Designing an antibody Fv against a Rhodococcus RelE/ParE family toxin

The target, a RelE/ParE family toxin from a Rhodococcus type II toxin-antitoxin system: MAEITHTPNAAKTLDDLSMYVESLCPLDSEYIESEIKRVVQLIASSPNHPELRRAKFERAGRPFYVEVIKTSSYVDHDVAILWAMSAEEQPVILHYQLQYLR

The starting Fv: VH: EVKLEESGGGLVQAGGSMKLSCVASGFTFDDDIDNWVRQSPEKGLEWVAEINILFPGGATHYAESVKGRFSISRDDSRSTVYLQMNNLRAEDTGIYYCTRDFVEYFEDGEYWGQGTSVTVSS VL: DIVLTQSPASLAVSPGQRATISCRPSESVLRHKQLFANWFQQKPGQPPKLLIYAASYLASGVPARFTGSGSGTDFSLNIHPMEEDDIAMYFCQQEHGPQSTFGGGTKLEIK

Structure prediction before any mutation:
């Protein structure tokens, strides 16, 4: 996961997410870690790639994108990765969180 | 407006316990990391603990100097962050600040309370 | 824990001149192409106030006369031109690892 900027908040939330994922069973842990790496690398190298979700969300007047990693039957929630394009047209990871299934 | 207010400080004997509270108000989103930071003339600024409630059970981290003695928690229904301090020592004396991190892309800066004073006497 | 060696411990600067405060971490604070280094200002009787985050970005409401620069092993705060309102304590902070730490502080005064 080299070559993409994380905001300070993104790095902190990635640390917390990593701790949580490590607490899961090895099968879920390996899958989710692999998917985080794959998605982040795709954003880094090809931010316009058609596999990336194109819907724009807005918070505090600022647009951003969300990629969701489905976690299926082993956990009760998905992983969300928030990212945007900087003024220099470079992708930036903004935040990591869990997305609860309800 | 947006505000953090600490309370619960005071004088306590070494070996004693104390619980600090921090009430958050005016925030549109409560999905960020909350911290306790303390300050004394002898040690300066020291980060103490953090909690991220977006993860089950609340992801928590502690400074090595307080690990095993202090516990951070948050009551979402009251928008209140707590710091339970046990087995207090003289070196725990200081002003304790509640802070909330920000998501830099969306927000203009981190938030700090005014602090609550804790004095641990021998 | 990453130890931050902040220098000088005190500094007196004439109005209109340049003040420079440095912070030297014991380990690099570069992670994910971002410097995890902050600067705080603290005036008597007040909580610390964030000036600079990620080594070089100004927090909202901070005057442009404050600038941050440097690397993961040596970063600095520059104030130019120095004003009376800038008399305060200044602290660097790192957030690279799970354990955040602060520098020892610099007292900035008018010469």
């Amino acid at each position: 996961m080299a070559e993409i900027t994380h905001t300070p908040n993104a790095a902190k939330t990635l640390d917390d997410l990593s701790m949580y994922v490590e607490s899961l069973c090895p099968l879920d842990s390996e899958y989710i870690e692999s998917e985080i790496k794959r998605v982040v690398q795709l954003i880094a190298s090809s931010p316009n790639h058609p596999e990336l979700r194109r819907a724009k969300f807005e918070r505090a007047g600022r647009p951003f994108y969300v990629e969701v990693i489905k976690t299926s039957s082993y956990v009760d929630h998905d992983v969300a990765i928030l990212w945007a394009m900087s003024a220099e047209e470079q992708p930036v990871i903004l935040h990591y969180q869990l997305q609860y299934l309800r | 407006e947006v505000k953090l207010e600490e309370s619960g400080g005071g004088l306590v004997q070494a070996g004693g316990s104390m619980k600090l509270s921090c009430v958050a108000s005016g925030f549109t989103f409560d999905d960020d990391i909350d911290n306790w930071v303390r300050q004394s003339p002898e040690k300066g600024l020291e980060w103490v603990a953090e909690i991220n409630i977006l993860f089950p059970g609340g992801a928590t981290h502690y400074a090595e100097s307080v690990k095993g003695r202090f516990s951070i928690s948050r009551d979402d229904s009251r928008s209140t962050v707590y710091l339970q301090m046990n087995n207090l020592r003289a070196e725990d004396t200081g002003i304790y600040y509640c802070t909330r991190d920000f998501v830099e892309y969306f927000e203009d800066g981190e938030y700090w309370g005014q602090g609550t004073s804790v004095t641990v006497s021998s | 824990d990453i130890v931050l060696t902040q220098s000088p411990a005190s500094l007196a600067v004439s109005p209109g001149q340049r003040a420079t405060i440095s912070c030297r971490p014991s380990e690099s604070v570069l992670r994910h192409k971002q410097l995890f280094a902050n600067w705080f200002q603290q005036k008597p009787g007040q909580p610390p106030k964030l000036l600079i985050y990620a080594a070089s970005y100004l927090a909202s409401g901070v005057p442009a006369r404050f600038t941050g620069s440097g690397s993961g092993t040596d970063f600095s705060l520059n104030i130019h031109p120095m004003e009376e309102d800038d008399i305060a304590m200044y602290f660097c902070q790192q957030e690279h690892g799970p354990q955040s730490t602060f520098g020892g502080g610099t007292k900035l005064e008018i010469k």

The site centred on a target helix running from Pro8 to Tyr20, which presented Lys12, Asp15 and Asp16. Both antibody chains met this helix. The light chain also touched the loop before it, while CDR-H3 reached strands bearing target Arg59, Arg62, Phe64 and Leu94. Numbering is sequential along each chain and follows no antibody scheme.

All structures and effects of edits were inferred from computer predictions, not measured. Each mutant was made from and compared with the current lead, initially the starting Fv.

The first mutant changed heavy-chain Glu104 to Asp and Tyr105 to Phe. Glu104 had hydrogen-bonded to target Thr7 and the Asn9 backbone, while Tyr105 lay against target Arg62, Pro63, Ala84 and Leu94. This variant was predicted to lose much of its affinity, and no reliable complex emerged. A shorter acid and a missing hydroxyl may have cost hydrogen bonds.

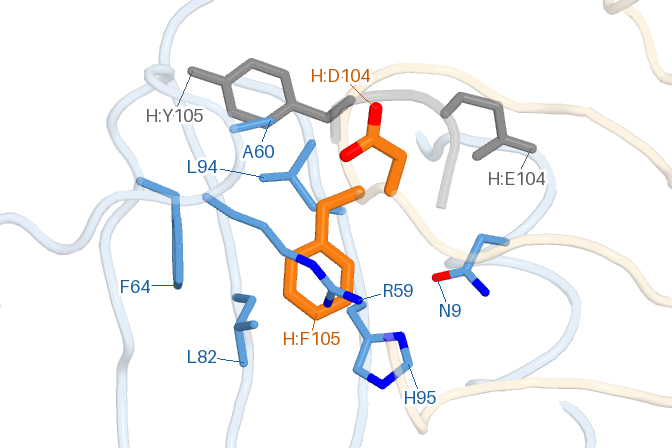
Heavy-chain Glu104 to Asp and Tyr105 to Phe, with old side chains gray, new ones orange, and target residues including Asn9, Phe64 and Leu94 blue. In every panel, a dashed line is a polar contact in that particular model; the discussion ignores those that don't recur across predictions.

Heavy-chain Glu104 to Asp was next paired with light-chain Gly97 to Arg, at a CDR-L3 position without a stable target contact. The pair greatly weakened predicted affinity and left the binding mode uncertain. The recurrence of Asp104 suggested that glutamate's reach mattered.

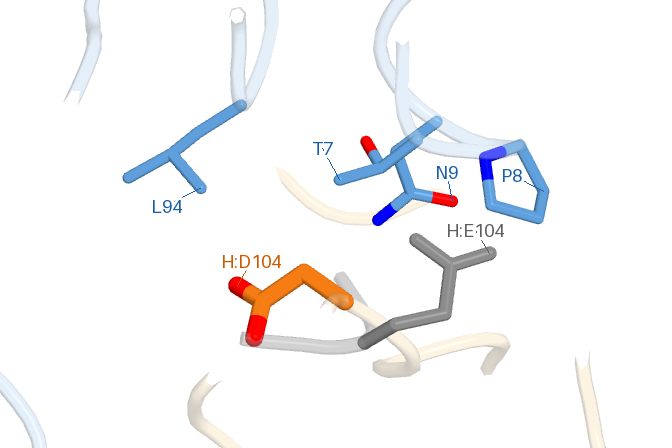
Heavy-chain Glu104 to Asp, with target Thr7, Pro8 and Asn9.

Another mutant combined heavy-chain Asn52 to Lys with Tyr105 to Phe. Asn52, in CDR-H2, had hydrogen-bonded to target Asp16. Under these edits, computed affinity fell sharply, and the Fv could not be placed with confidence. Lysine complements aspartate in charge but may have been too long here, and Phe105 was equally suspect.

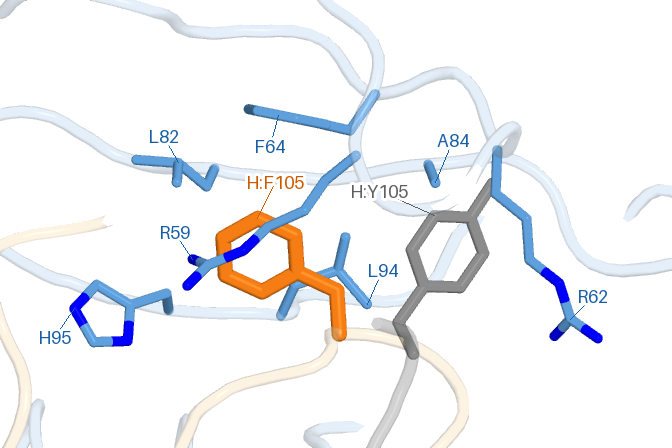
Heavy-chain Tyr105 to Phe, with target Arg62, Ala84 and Leu94.

Heavy-chain Pro56 to Trp came with light-chain Phe36 to Val. The proline had rested on target Tyr20 and Leu98, the phenylalanine on target Pro8 and Ala11. Modelling suggested far poorer binding, with no dependable structure. Crowding at one patch or a gap at the other could have been responsible.

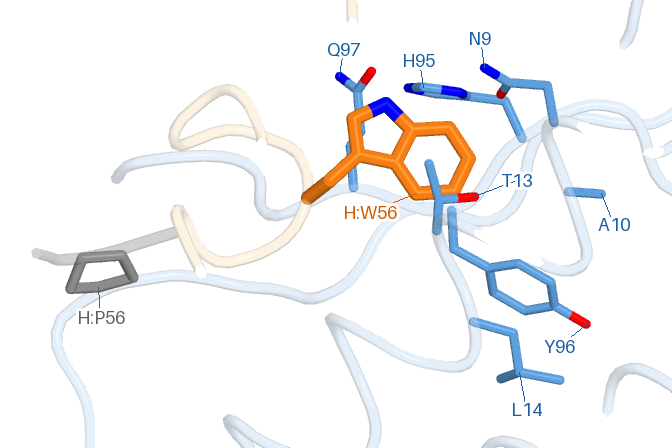
Heavy-chain Pro56 to Trp, overlaid on the earlier pose, with target Thr13, His95 and Tyr96.

Heavy-chain Ile33 to Trp and light-chain Glu95 to Tyr altered the surroundings of target Lys12, which touched Ile33 and formed a salt bridge with Glu95. The mutant was expected to bind far more weakly, and its orientation was unresolved. Large rings and the loss of an acid probably made a poor setting for the lysine.

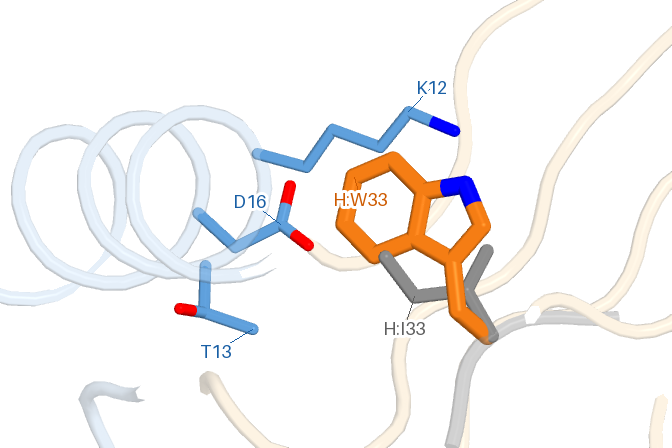
Heavy-chain Ile33 to Trp, overlaid on the earlier pose, with target Lys12, Thr13 and Asp16.

In CDR-H3, heavy-chain Asp101 to Asn accompanied Phe102 to Tyr. Asp101 had also formed a salt bridge with target Lys12, whereas Phe102 only grazed target Asn9. These edits severely reduced predicted affinity and gave no trustworthy complex. Asparagine keeps aspartate's shape without its charge, so the lost ion pair was a plausible cause.

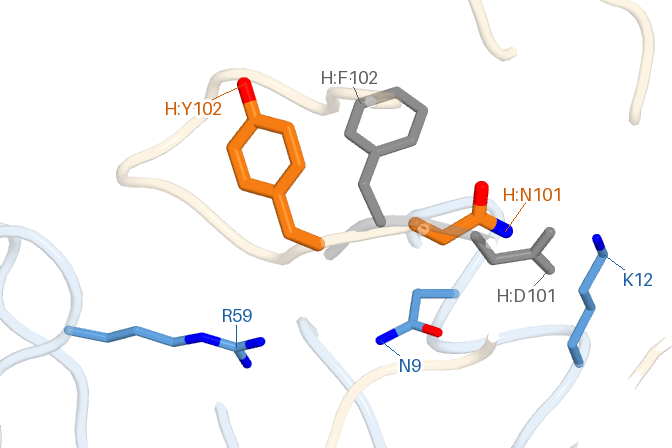
Heavy-chain Asp101 to Asn and Phe102 to Tyr, with target Asn9, Lys12 and Arg59.

Heavy-chain Asp101 to Tyr and light-chain Phe36 to Ile revisited that salt bridge and the ring over target Pro8 and Ala11. Modelled affinity went down steeply. New contacts could not be assigned, but losing either the charge or the flat aromatic face might have loosened the hold on the helix.

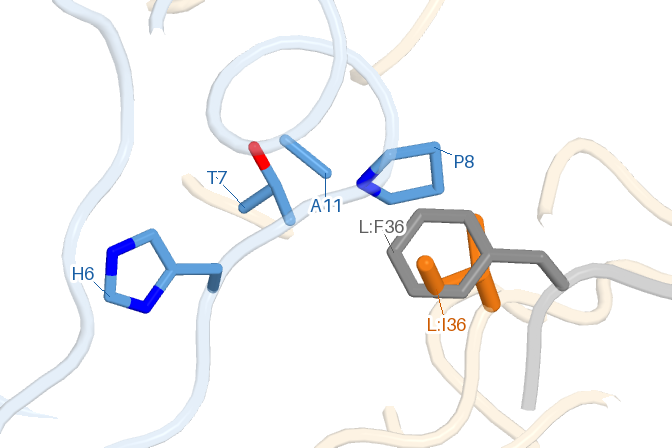
Light-chain Phe36 to Ile, with target Pro8 and Ala11.

Heavy-chain Phe102 to Lys, beside target Asn9, was tried with light-chain His32 to Tyr. His32, in CDR-L1, had lain against target His6, their backbones hydrogen-bonded. The prediction pointed to poorer binding. Lys102 still only brushed Asn9, and Tyr32 touched target Met1, His6, Ala11 and Leu14 without the backbone bond. Heavy-chain Glu104 and Tyr105 lost hydrogen bonds to the target backbone, so the lysine may have unsettled CDR-H3.

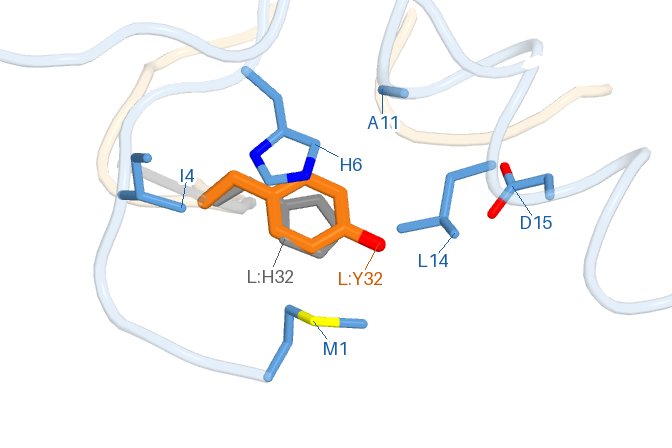
Light-chain His32 to Tyr, with target Met1, His6, Ala11 and Leu14.

Heavy-chain Phe106 to Tyr was combined with light-chain Phe36 to Ser. Phe106 had nestled among target Arg59, Arg62 and Phe64, while Phe36 covered the start of the helix. The variant was predicted to suffer a large loss of affinity, with no settled pose. Serine probably could not replace a ring's packing, though the added hydroxyl at 106 may also have interfered.

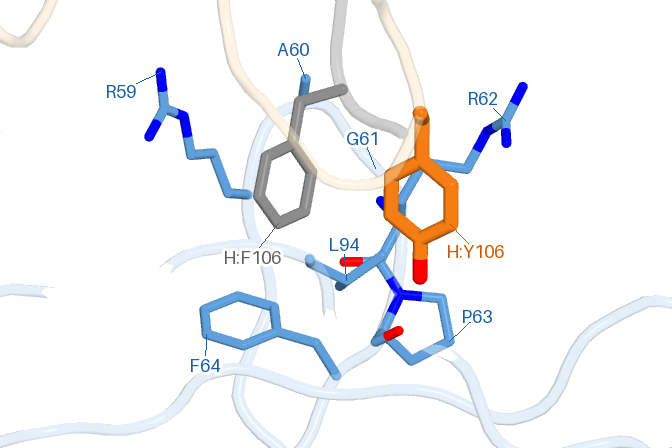
Heavy-chain Phe106 to Tyr, overlaid on the earlier pose, with target Arg59, Arg62 and Phe64.

Heavy-chain Val103 to Asn was then paired with light-chain His32 to Tyr. The old residues had touched target Asn9 and His6, respectively. The pair improved predicted affinity, and this mutant became the current lead. Asn103 hydrogen-bonded to target Asn9 and the Leu94 backbone. Tyr32 kept the backbone bond to target His6 and extended onto Ala11 and Leu14. An amide among polar partners and a larger ring on a nonpolar patch could both have helped, but their shares were not separable.

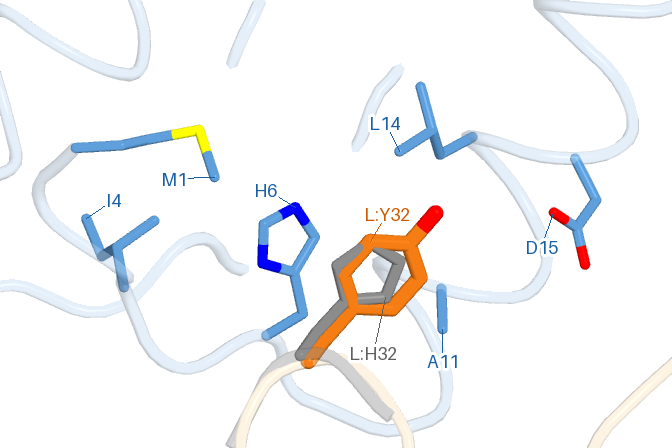
Light-chain His32 to Tyr, with target His6, Ala11 and Leu14.

On that background, heavy-chain Phe106 to Ile replaced the ring against the target strands, and light-chain Arg31 to Lys changed a salt-bridge partner of target Asp15. Computed affinity dropped a long way, and no convincing complex formed. Since lysine preserved the charge, losing the ring beside the target arginines seemed the likelier cause.

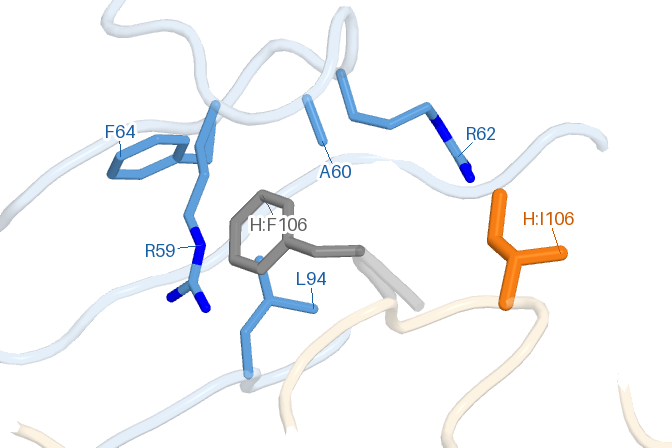
Heavy-chain Phe106 to Ile, overlaid on the earlier pose, with target Arg59, Arg62 and Phe64.

Heavy-chain Asp32 to Ala came with light-chain Tyr32 to Ser. In the current lead, the aspartate hydrogen-bonded to target His95 and the tyrosine covered target His6, Ala11 and Leu14. The calculation suggested weaker binding. Neither small replacement kept a stable contact, and gains elsewhere, including a salt bridge from heavy-chain Glu50 to target Lys12, apparently did not compensate.

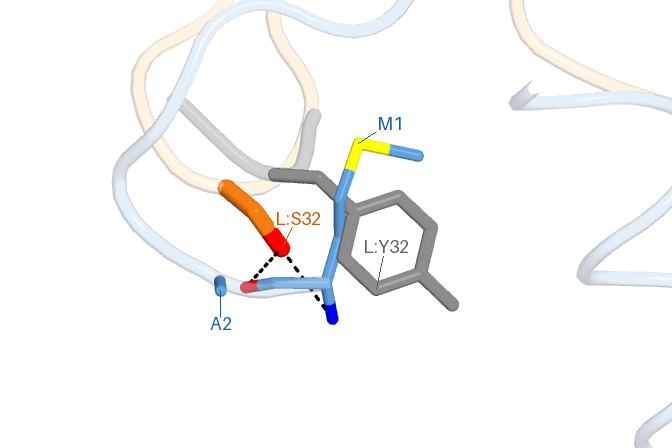
Light-chain Tyr32 to Ser, with the old binder overlaid on the new pose and target Met1 and Ala2 drawn.

Heavy-chain Pro56 to Phe and Tyr105 to Phe changed residues resting on target Tyr20 and Leu98, and on target Arg62, Ala84 and Leu94, respectively. The mutant was expected to lose a great deal of affinity. Its contacts were uncertain, but extra bulk at 56 and the missing hydroxyl at 105 were both possible causes.

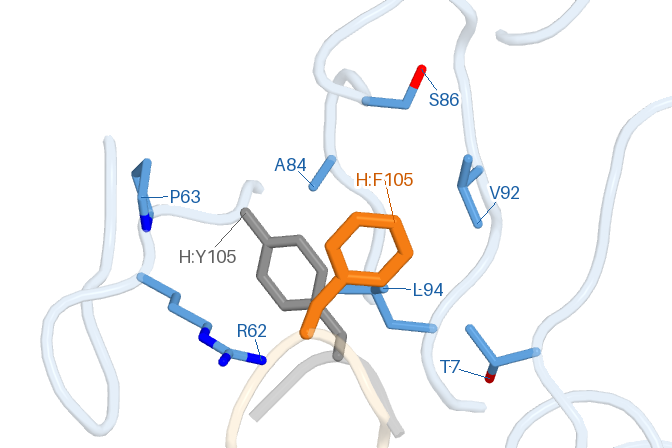
Heavy-chain Tyr105 to Phe, with target Arg62, Pro63 and Leu94.

Heavy-chain Pro56 to Phe was also tried with Glu104 to Asp. The glutamate in the current lead touched target Pro8 and bonded to the Asn9 backbone. The combination greatly weakened modelled affinity and yielded no reliable placement. This fitted a need for compactness at 56 or reach at 104, without distinguishing them.

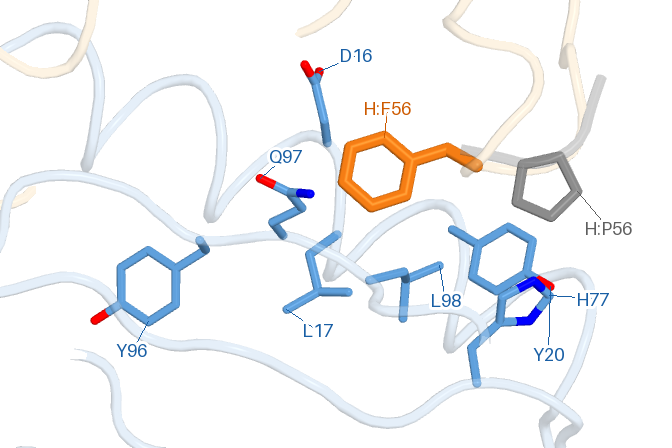
Heavy-chain Pro56 to Phe, with target Leu17, Tyr20 and Leu98.

Heavy-chain Tyr105 to Met and light-chain Tyr32 to Ile exchanged the rings lying on the target strands and beside target His6. Under these edits, predicted affinity fell heavily, leaving no clear binding mode. Hydrophobic character alone was probably insufficient at one or both positions.

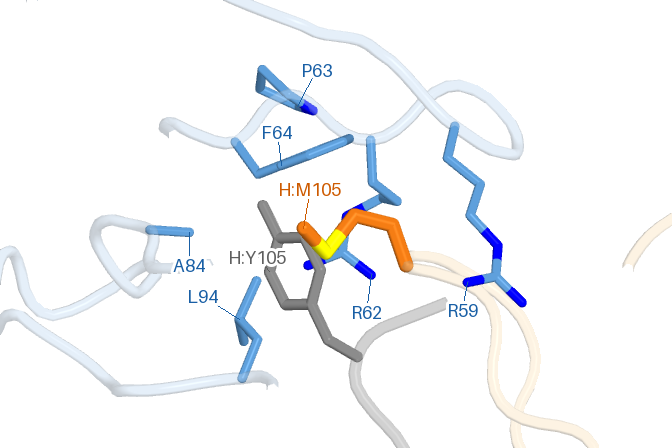
Heavy-chain Tyr105 to Met, overlaid on the earlier pose, with target Arg62, Ala84 and Leu94.

Light-chain His96 to Leu and Gly97 to Arg changed neighbouring CDR-L3 residues, neither in stable contact with the target. Modelling suggested better binding, and both edits joined the current lead. Arg97 lay against target Lys12 and formed salt bridges with target Asp15 and Asp16, while light-chain Arg31 gave up its bridge to Asp15. Pairing with both acids probably helped, although Leu96, still without a lasting contact, could have shaped the loop. In hindsight, the earlier loss with Arg97 more likely reflected heavy-chain Asp104.

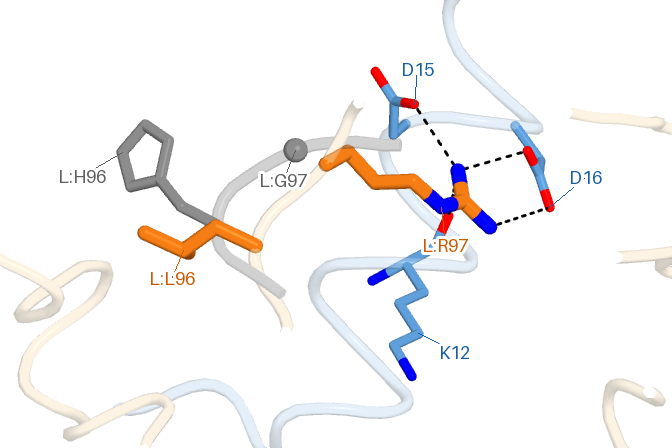
Light-chain His96 to Leu and Gly97 to Arg, with target Lys12, Asp15 and Asp16.

Light-chain Tyr32 to Arg was paired with Gln34 to Leu. Tyr32 had covered target His6, Ala11 and Leu14, and Gln34 touched target Pro8. The variant was predicted to lose affinity. Leu34 still met Pro8, and Arg32 retained Ala11 and Leu14 while forming a salt bridge with target Asp15. However, the His6 contacts vanished and light-chain Lys33 left target Ile4 and Thr5, suggesting that holding this loop mattered more than another ion pair.

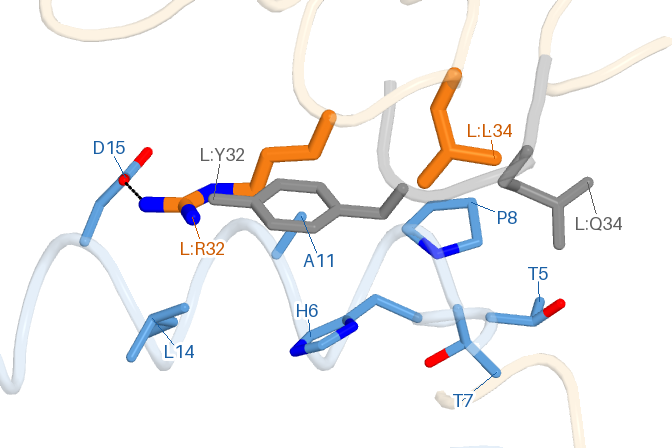
Light-chain Tyr32 to Arg and Gln34 to Leu, with target His6, Pro8 and Asp15.

The best design overall carried heavy-chain Val103 to Asn and light-chain His32 to Tyr, His96 to Leu and Gly97 to Arg. It was predicted to bind far better than the starting Fv, with a confidently modelled interface.

Its sequence: VH: EVKLEESGGGLVQAGGSMKLSCVASGFTFDDDIDNWVRQSPEKGLEWVAEINILFPGGATHYAESVKGRFSISRDDSRSTVYLQMNNLRAEDTGIYYCTRDFNEYFEDGEYWGQGTSVTVSS VL: DIVLTQSPASLAVSPGQRATISCRPSESVLRYKQLFANWFQQKPGQPPKLLIYAASYLASGVPARFTGSGSGTDFSLNIHPMEEDDIAMYFCQQELRPQSTFGGGTKLEIK

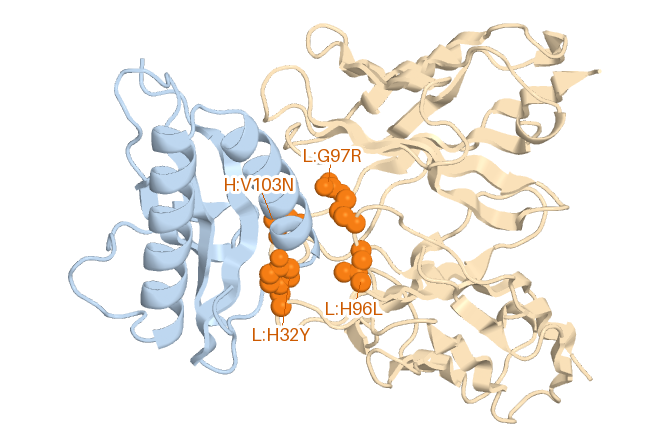
The final complex, with the target pale blue, the binder pale orange and side chains differing from the start as orange spheres.

The predictions favoured matching the charges of the target helix: acids at heavy-chain 101 and light-chain 95 for Lys12, and arginine at light-chain 97 for Asp15 and Asp16, with heavy-chain Asn52 and His61 also bonding to Asp16. Around target Asn9, they favoured an amide at heavy-chain 103 and the full length of heavy-chain Glu104. Aromatic rings carried the flanks, with heavy-chain Tyr105 and Phe106 on the strands and light-chain Tyr32 and Phe36 near the start of the helix.

They disfavoured mutants that neutralised the partners of target Lys12, shortened heavy-chain Glu104, put a bulky ring at heavy-chain 56 or replaced those flanking aromatics, even with close relatives. Because edits always came in pairs, each single-position preference remained an inference.